Biochemist: The starting design is a 71-residue minibinder with this sequence: MRPMMFFGFTPEDVAELRRVAEEVLRKGKISPEEEEILKKYYKKQYGQEAKSDEELKELARAYMRAYKETQ

Its target is an ADP-ribose pyrophosphatase from Bacilli: MANYIREIRSKVGHMPIFLNAVAGAVVNEQGQLLLQKRTDAGNWSLPGGMMEYGETFVETLQREMKEDAGLLVEPVKALHTFDQGFTTYPNGDQAQIICRFYLVKPVGGSLAEADPKETLALQYFDFDQLPPLFNQQSRDMISFVQAYLQAH

Backbone model:
């Protein structure tokens, strides 16, 4: 699989580019939300990651959920598309990140199968006892999934 | 990779945070000026106030780790 981001940066430098991403919410039968503690900042967020060239959003979702959480998933609902993810990476690279946020259901795999290079910890949390989340977009994701669950 | 680590940060924010994070980690302590800067970016990143100097150092370490990965 080609490393699209590395390749395009070699051609355009720090210029702002668009990147596409996904994130997935897993809610268990007890109504608890799955969060991931990634290997870097030590804070919690929803599993997800960047689309590779040649993937659909669902293909990205399924690959990233397997890598980050060890789960084989099917999408239940596209809850929101975040389109204001303006970011500057530490090296000066600029991007506007389009993130499609899904509610998903596990159909296989297990949390023990998560890639330890991606994930320090995985845990289901009650919605009223969530740890501090990585960024504002992750906090907004909580609102979208809660709104969906309350209406359905 | 953690491509969405610093939402809403400008290039100037990133350069400032990089300089401060490098210096804090090099010397192992936080000056009053560096503390104010790290607290600003901690709140911008996590939406809450840092509770200790250790949390500020953790931000600096996470930032430099992300920087290293983007090299």
């Amino acid at each position: 699989m080609a490393n699209y981001i590395r390749e395009i940066r070699s051609k355009v430098g720090h210029m702002p580019i668009f990147l596409n991403a996904v994130a997935g919410a897993v809610v268990n039968e007890q109504g608890q939300l799955l969060l991931q503690k990634r290997t870097d900042a030590g804070n919690w967020s929803l599993p997800g990651g960047m689309m590779e060239y040649g993937e659909t959003f669902v293909e990205t979702l399924q690959r990233e959920m397997k890598e980050d959480a060890g789960l084989l998933v099917e999408p239940v609902k596209a809850l929101h598309t975040f389109d204001q993810g303006f970011t500057t990476y530490p090296n000066g690279d600029q991007a506007q990140i389009i993130c499609r946020f899904y509610l998903v259901k596990p159909v296989g795999g297990s949390l023990a199968e998560a890639d330890p290079k991606e994930t320090l910890a995985l845990q289901y949390f009650d919605f009223d006892q969530l740890p501090p989340l990585f960024n504002q977009q992750s906090r907004d994701m909580i609102s979208f999934v809660q709104a969906y669950l309350q209406a359905h | 990779m953690r491509p969405m680590m610093f939402f809403g940060f400008t290039p100037e924010d990133v350069a400032e945070l990089r300089r401060v994070a490098e210096e804090v980690l090099r010397k192992g302590k936080i000056s009053p000026e560096e503390e104010e800067i790290l607290k600003k970016y901690y709140k911008k990143q996590y939406g809450q106030e840092a509770k200790s100097d250790e949390e500020l150092k953790e931000l600096a370490r996470a930032y430099m780790r992300a920087y290293k990965e983007t090299q």

How does the binder sit on it?

Structural biologist: The structures and outcomes here are all computed rather than measured, so real binding may differ. The binder's N-terminal loop lies along the target strand from G85 to Y89. Binder G8 pairs backbone to backbone with target F86, while binder F7 rests against target G85, T87, N135 and Q137. In the binder's first helix, V14 meets target T88 and P90. The second brings Q45 and Y46 to the target loop around F134, and the third reaches the target loops around D40 and P90.

Biochemist: In the first trial, is the F7R+V14A variant predicted to be the better binder?

Structural biologist: No, it is predicted to be worse. Neither new residue can be placed reliably, so there are no new contacts to explain the result, and neither substitution can be blamed alone. The start remains our working design, the one each trial builds on until something beats it.

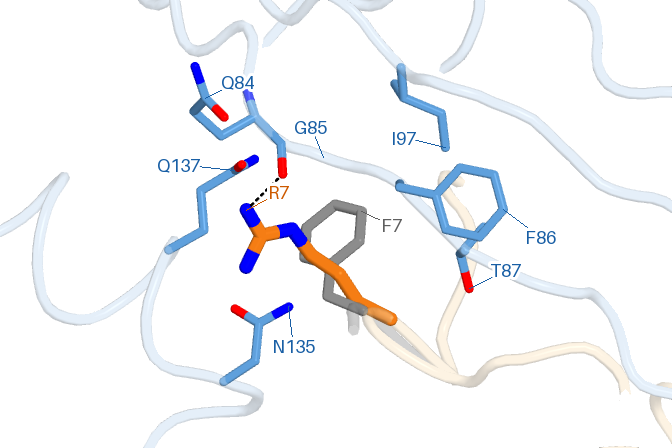
F7R near target G85, T87, N135 and Q137, with the old side chain gray, the new one orange and target residues blue. Each close-up shows one of several predicted models, with close polar atoms joined by dashes; only those that persist from model to model count as bonds in the text.

Biochemist: If Y63W goes into the binder, is the complex more or less stable?

Structural biologist: About equally stable, by prediction. Either ring lies against target P90 from the third helix. Binder F6 and Q45 pick up packing with target F134, but the larger ring brings no evident advantage, and Y63 stays.

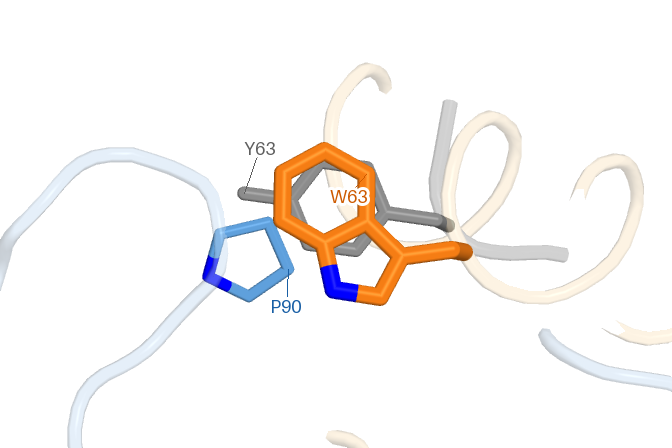
Y63W beside target P90.

Biochemist: How does A62G alter the interaction with the target?

Structural biologist: The predicted interaction is enhanced. Alanine in the third helix sits against target A41, whereas glycine only grazes D40 and A41. Meanwhile, binder M4 gains contact with target D40, and binder F6 and Q45 with target F134. Removing the methyl may let neighbouring parts settle closer. A62G enters the working design.

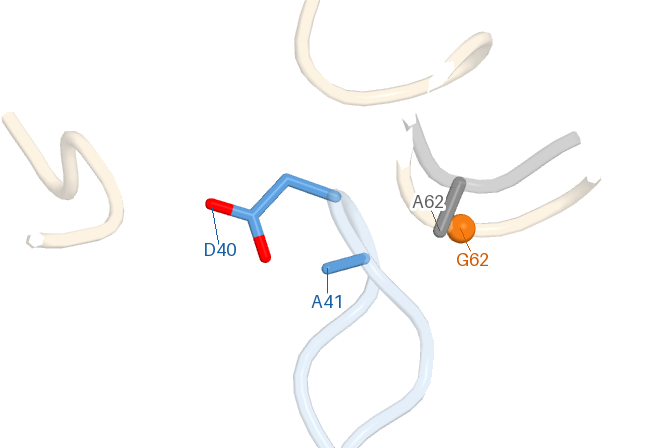
A62G beside target D40 and A41.

Biochemist: Say we put in F7P. Gain, loss, or no real change in binding?

Structural biologist: A predicted loss. Phenylalanine in the binder's loop spans target G85, N135 and Q137, while proline reaches only N135. Its small ring probably cannot bridge that space, and it also restricts the backbone. F7 stays.

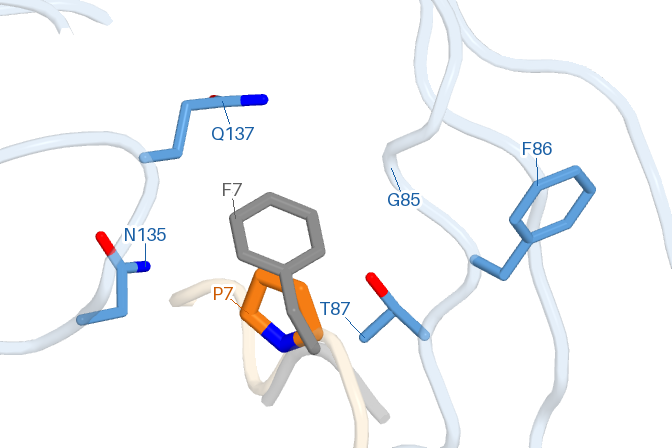
F7P with target G85, N135 and Q137.

Biochemist: Does R2A+Y67K leave binding intact?

Structural biologist: No, it is expected to impair binding, and the pair is dropped. Alanine removes a positive charge near target R38, but also loses the arginine's packing and backbone hydrogen bond there. Lysine at 67 keeps the tyrosine's contact with target P90 but not N91, and binder T70 stops packing against N91 too. Either site could be responsible.

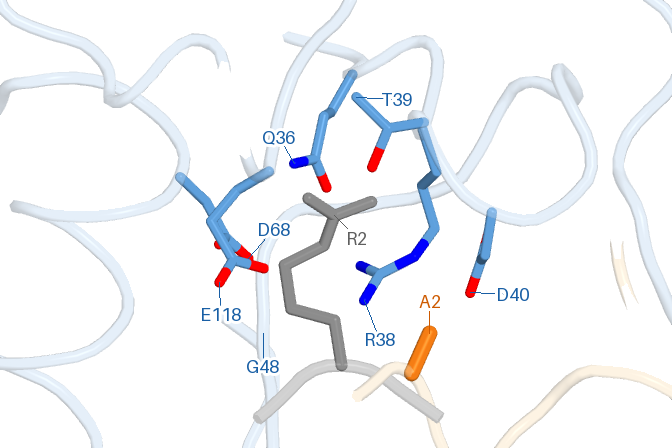
R2A near target R38, T39 and D40.

Biochemist: Is the P11E variant predicted to bind better?

Structural biologist: No, it is predicted to bind worse. Proline at the start of the first helix leans on target T88, while glutamate only brushes T88 and Q94. Hydrogen bonds from binder M5 to target N135 and binder R65 to target A41 disappear, though binder Y46 gains contact with target N43. The proline, which may help set the angle between loop and helix, is kept.

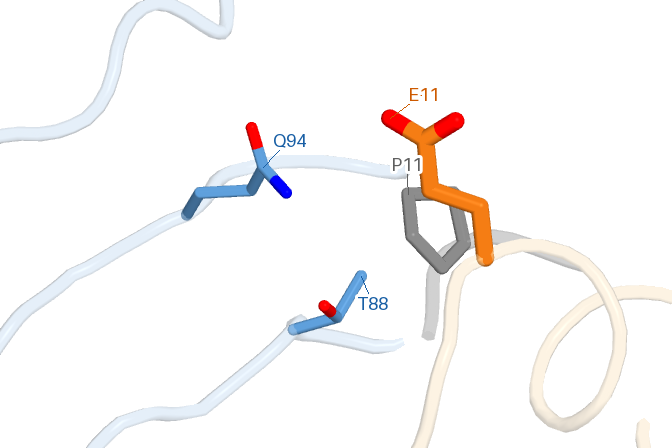
P11E beside target T88 and Q94.

Biochemist: With R2D+M5P, would the complex be more or less stable?

Structural biologist: More stable in the prediction, so both join the working design. Aspartate keeps the backbone hydrogen bond to target R38 without arginine's like charge. It also settles against target G49 and M50 and bonds to the M50 backbone, although it approaches the target's acidic E64. Proline gives up methionine's backbone bond to target N135, but keeps I97 and adds packing with T87 and Y89. Less repulsion from R38 or a stiffer, better seated loop could each help, and this trial cannot separate them.

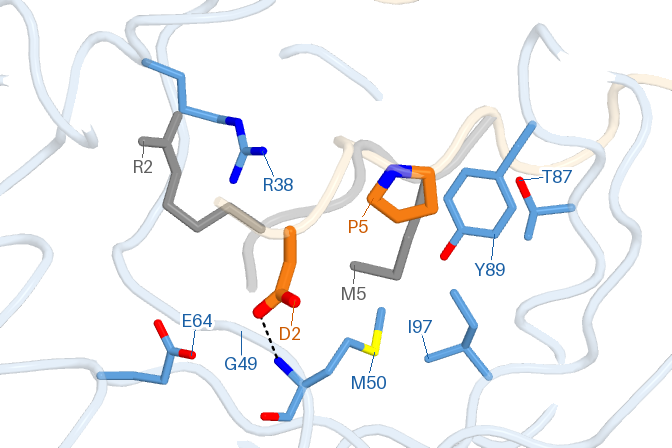
R2D+M5P with target R38, M50, E64, T87, Y89 and I97.

Biochemist: What does F7N+V14L do to the interaction?

Structural biologist: It greatly diminishes the modelled interaction. Asparagine hydrogen-bonds to target T87 and N135, but gives up the ring's broad packing, which includes G85, I97 and Q137. Leucine at 14 keeps target T88 and loses P90, and binder F6 loses its backbone bond to target T87. Polar bonds may be a poor exchange for a buried ring, though leucine could share the blame. Neither is kept.

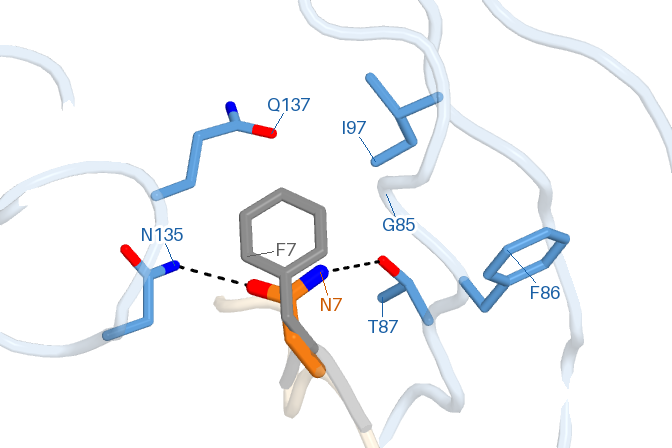
F7N among target G85, T87, I97, N135 and Q137.

Biochemist: Suppose the binder carries Y46D. Gain, loss, or no real change?

Structural biologist: A large predicted loss, so Y46 stays. From the second helix, tyrosine covers target P132, L133 and F134. Aspartate retains only the backbone hydrogen bond to target R139, and binder F6 loses its bond to target T87. A short, charged side chain seems ill suited to this hydrophobic patch.

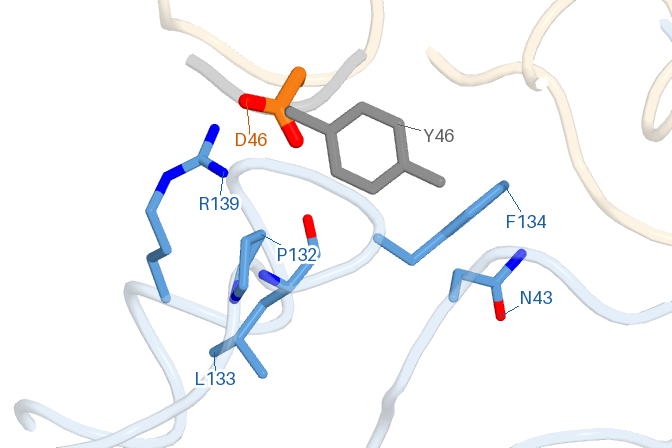
Y46D beside target P132, L133, F134 and R139.

Biochemist: Does V14A on its own leave binding intact?

Structural biologist: Yes, and predicted binding improves, so it is carried forward. Alanine keeps valine's contact with target T88 and lets go of P90. Binder F9 now pairs backbones with target T88, and binder R18 bonds to the backbone of target P90. A smaller side chain probably lets the first helix approach the strand. This also points to F7R as the trouble in the first trial, although the surrounding design differs.

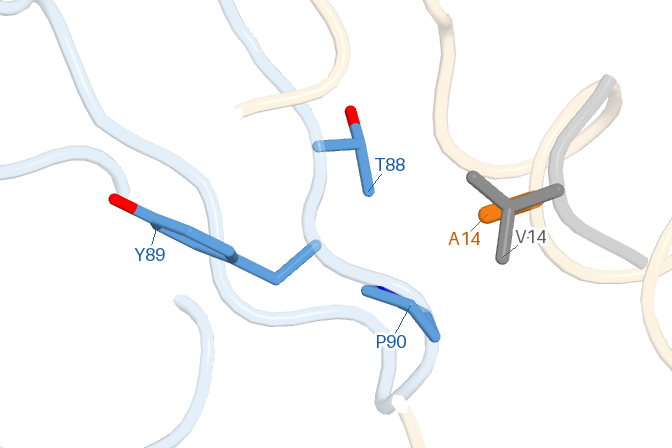
V14A near target T88, Y89 and P90.

Biochemist: Is the G8A variant predicted to be the better binder?

Structural biologist: No, it is predicted to be far worse. Glycine's backbone pairing with target F86 is gone, and alanine hardly meets that residue. Further along the loop, binder M1 loses target D40 and binder D2 loses target M50. The loop may need a backbone shape or close approach that a methyl prevents. G8 stays.

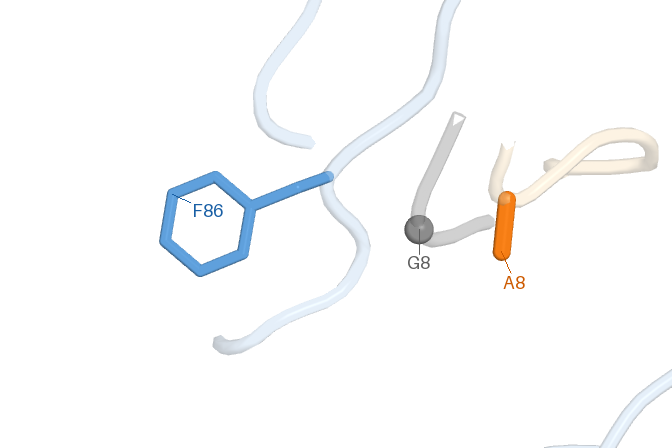
G8A beside target F86.

Biochemist: Would P5D make the complex more or less stable?

Structural biologist: Much less stable, as computed. Proline rests on target T87 and I97. Aspartate instead bonds to target N43 and touches F134, near the like charge of target D40, while binder D2 loses its hydrogen bonds to target R38 and M50. The charge appears to draw the loop out of a nonpolar seat, and the working design keeps P5.

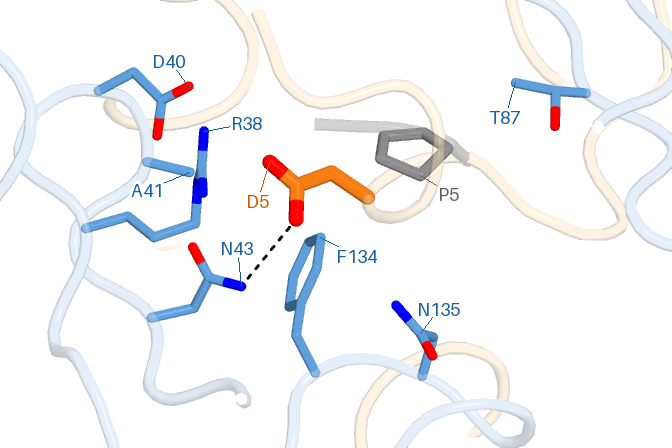
P5D with target D40, N43, T87 and F134.

Biochemist: How does the F7T substitution change the interaction?

Structural biologist: The predicted interaction is sharply diminished. Where phenylalanine fills the space between target G85, I97, N135 and Q137, threonine makes only glancing contacts. Gains at binder P5 and Q45 do not compensate. As a lone substitution, it suggests that the ring's bulk matters, and F7 is retained.

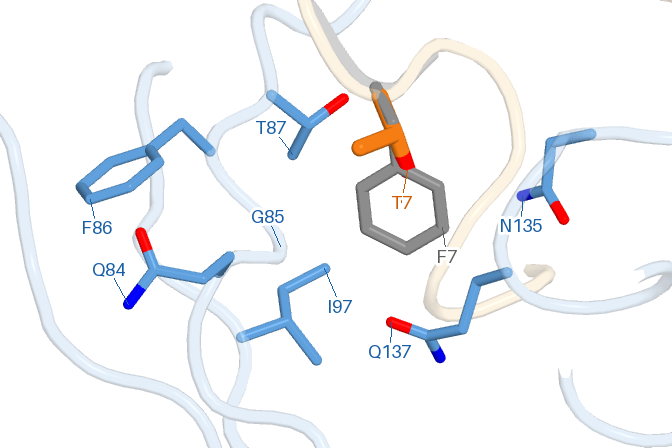
F7T among target G85, I97, N135 and Q137.

Biochemist: Say E69D goes in. Gain, loss, or no real change?

Structural biologist: No real change is predicted. Either acid on the third helix only skims target D40, so its length probably matters little. Binder P5 gains a backbone bond to target N135 and binder Q48 meets target P132, without shifting the outcome. E69 stays.

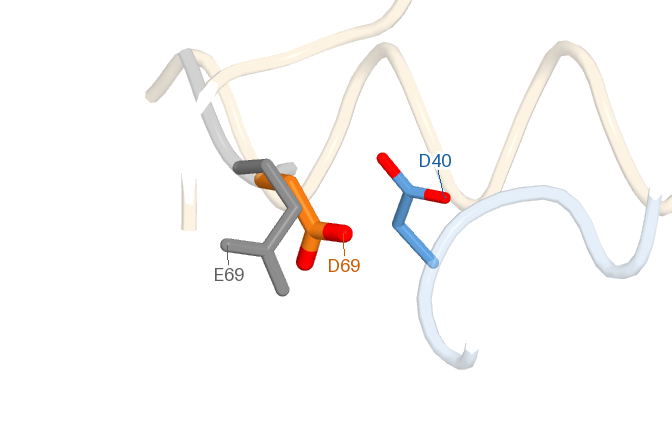
E69D near target D40.

Biochemist: Does F7P leave binding intact in the present working design?

Structural biologist: No, it severely impairs predicted binding and is again set aside. This time proline has no dependable placement, so I cannot describe its contacts. Losing the ring against target G85, I97, N135 and Q137 is a plausible cause, consistent with the other replacements here.

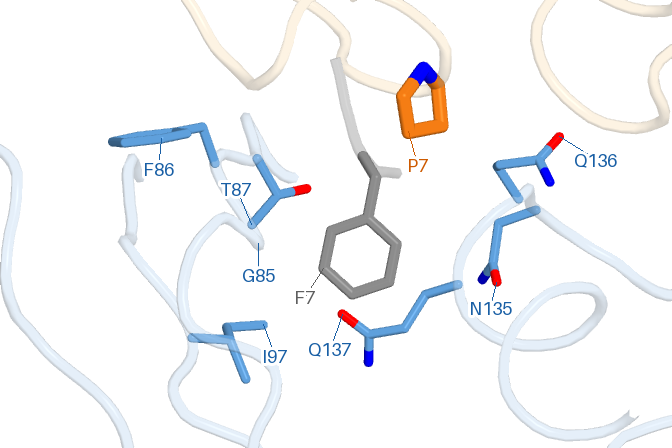
F7P laid onto the earlier design's pose, near target G85, I97, N135 and Q137.

Biochemist: Is D2F predicted to give a better binder?

Structural biologist: No, it is predicted to be comparable, and D2 stays. Phenylalanine gives up aspartate's bond to the backbone of target M50, but avoids the like charge at E64 and nestles against I5, L19, M50 and Y89. Both keep the backbone bond to target R38. Hydrophobic packing seems to offset the lost polar contact, so a negative charge looks unnecessary here.

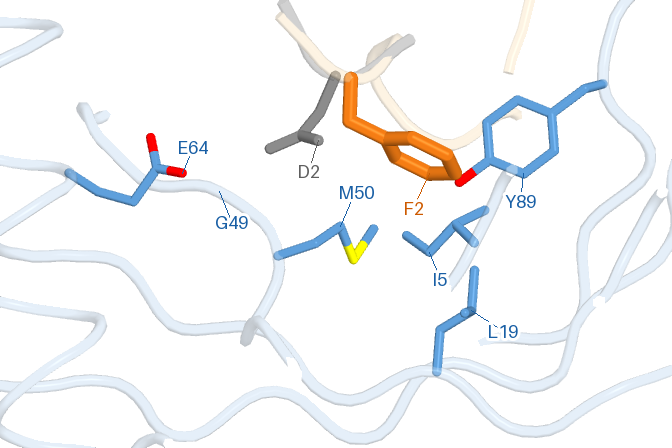
D2F with target I5, L19, M50, E64 and Y89.

Biochemist: If F6V+T10I goes in, is the complex more or less stable?

Structural biologist: Far less stable, by prediction, so neither is adopted. Binder F6 lies against target P90 and F134 and bonds through its backbone to T87, whereas binder T10 scarcely reaches target T88. The positions of both replacements are uncertain. I suspect the lost ring, given its larger role at the interface, but the pair does not isolate it.

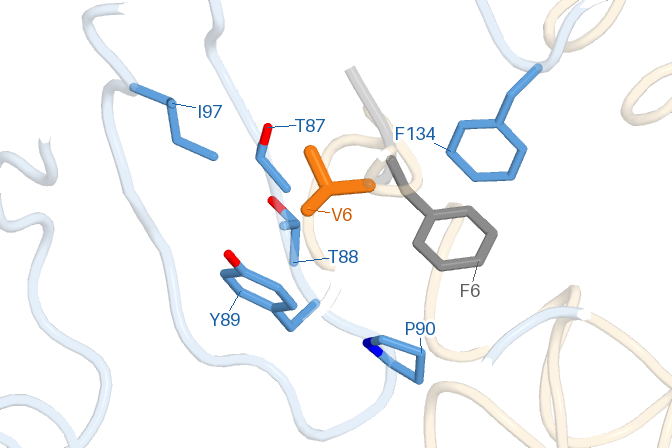
F6V near target T87, P90 and F134.

Biochemist: How does Q45S+Y67L alter the interaction?

Structural biologist: It enhances the modelled interaction, and both enter the working design. Serine keeps glutamine's packing with target F134 and its backbone bonds to N135 and R139. Leucine covers target P90 and N91 as tyrosine does. Binder P5 gains a backbone bond to target N135, while binder R18 loses its bond to target P90. These contacts neither clearly explain the gain nor show which substitution provides it.

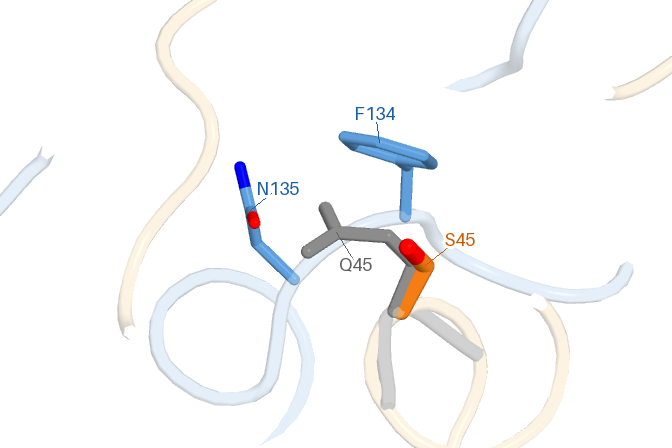
Q45S beside target F134 and N135.

Biochemist: Does M1K leave binding intact?

Structural biologist: No, it is expected to impair binding badly, so M1 stays. Methionine at the tip of the loop lies against target T39, D40 and E118. Lysine might seem suited to those acids, but the prediction cannot settle where it sits, leaving the cause unclear.

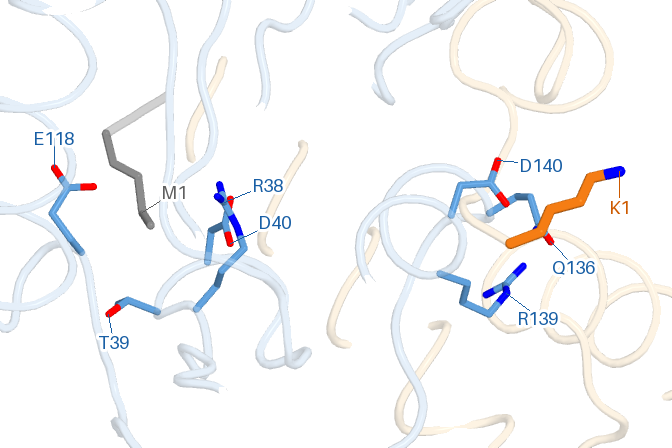
M1K laid onto the earlier design's pose, near target T39, D40 and E118.

Biochemist: Which design comes out best overall?

Structural biologist: The one carrying R2D+M5P+V14A+Q45S+A62G+Y67L. It is predicted to bind far better than the start, and its interface is modelled with confidence. Its sequence is: MDPMPFFGFTPEDAAELRRVAEEVLRKGKISPEEEEILKKYYKKSYGQEAKSDEELKELARGYMRALKETQ

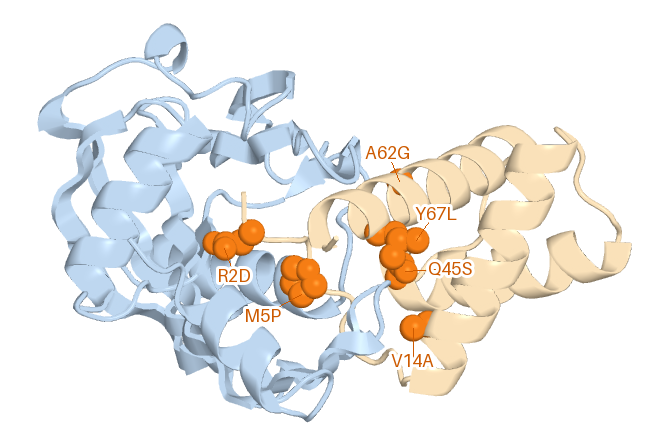
The whole final complex, with the target pale blue, the binder pale orange and side chains that differ from the start as orange spheres.

Biochemist: So what does this target want from a binder?

Structural biologist: The predictions favor a loop that pairs its backbone with target F86 and T88, supported by hydrophobic packing. On the binder, that means phenylalanine at 7 to bridge target G85, I97, N135 and Q137, glycine at 8, and tyrosine at 46 over target P132 to F134. They also favor proline at 5 against target T87 and I97, methionine at 1 and, less certainly, phenylalanine at 6.

Small residues do well where the binder's helices approach the target, with alanine at 14 and glycine at 62. Serine at 45 and leucine at 67 are favored as a pair. There is more freedom at binder position 2, which takes aspartate or phenylalanine, at 63, which takes tyrosine or tryptophan, and at 69, which takes either acid.

The predictions argue against smaller or polar residues at binder position 7, alanine at 8, acids at 5, 11 or 46, and lysine at 1. In these trials, new side-chain hydrogen bonds at 5 and 7 do not appear to repay the packing they replace.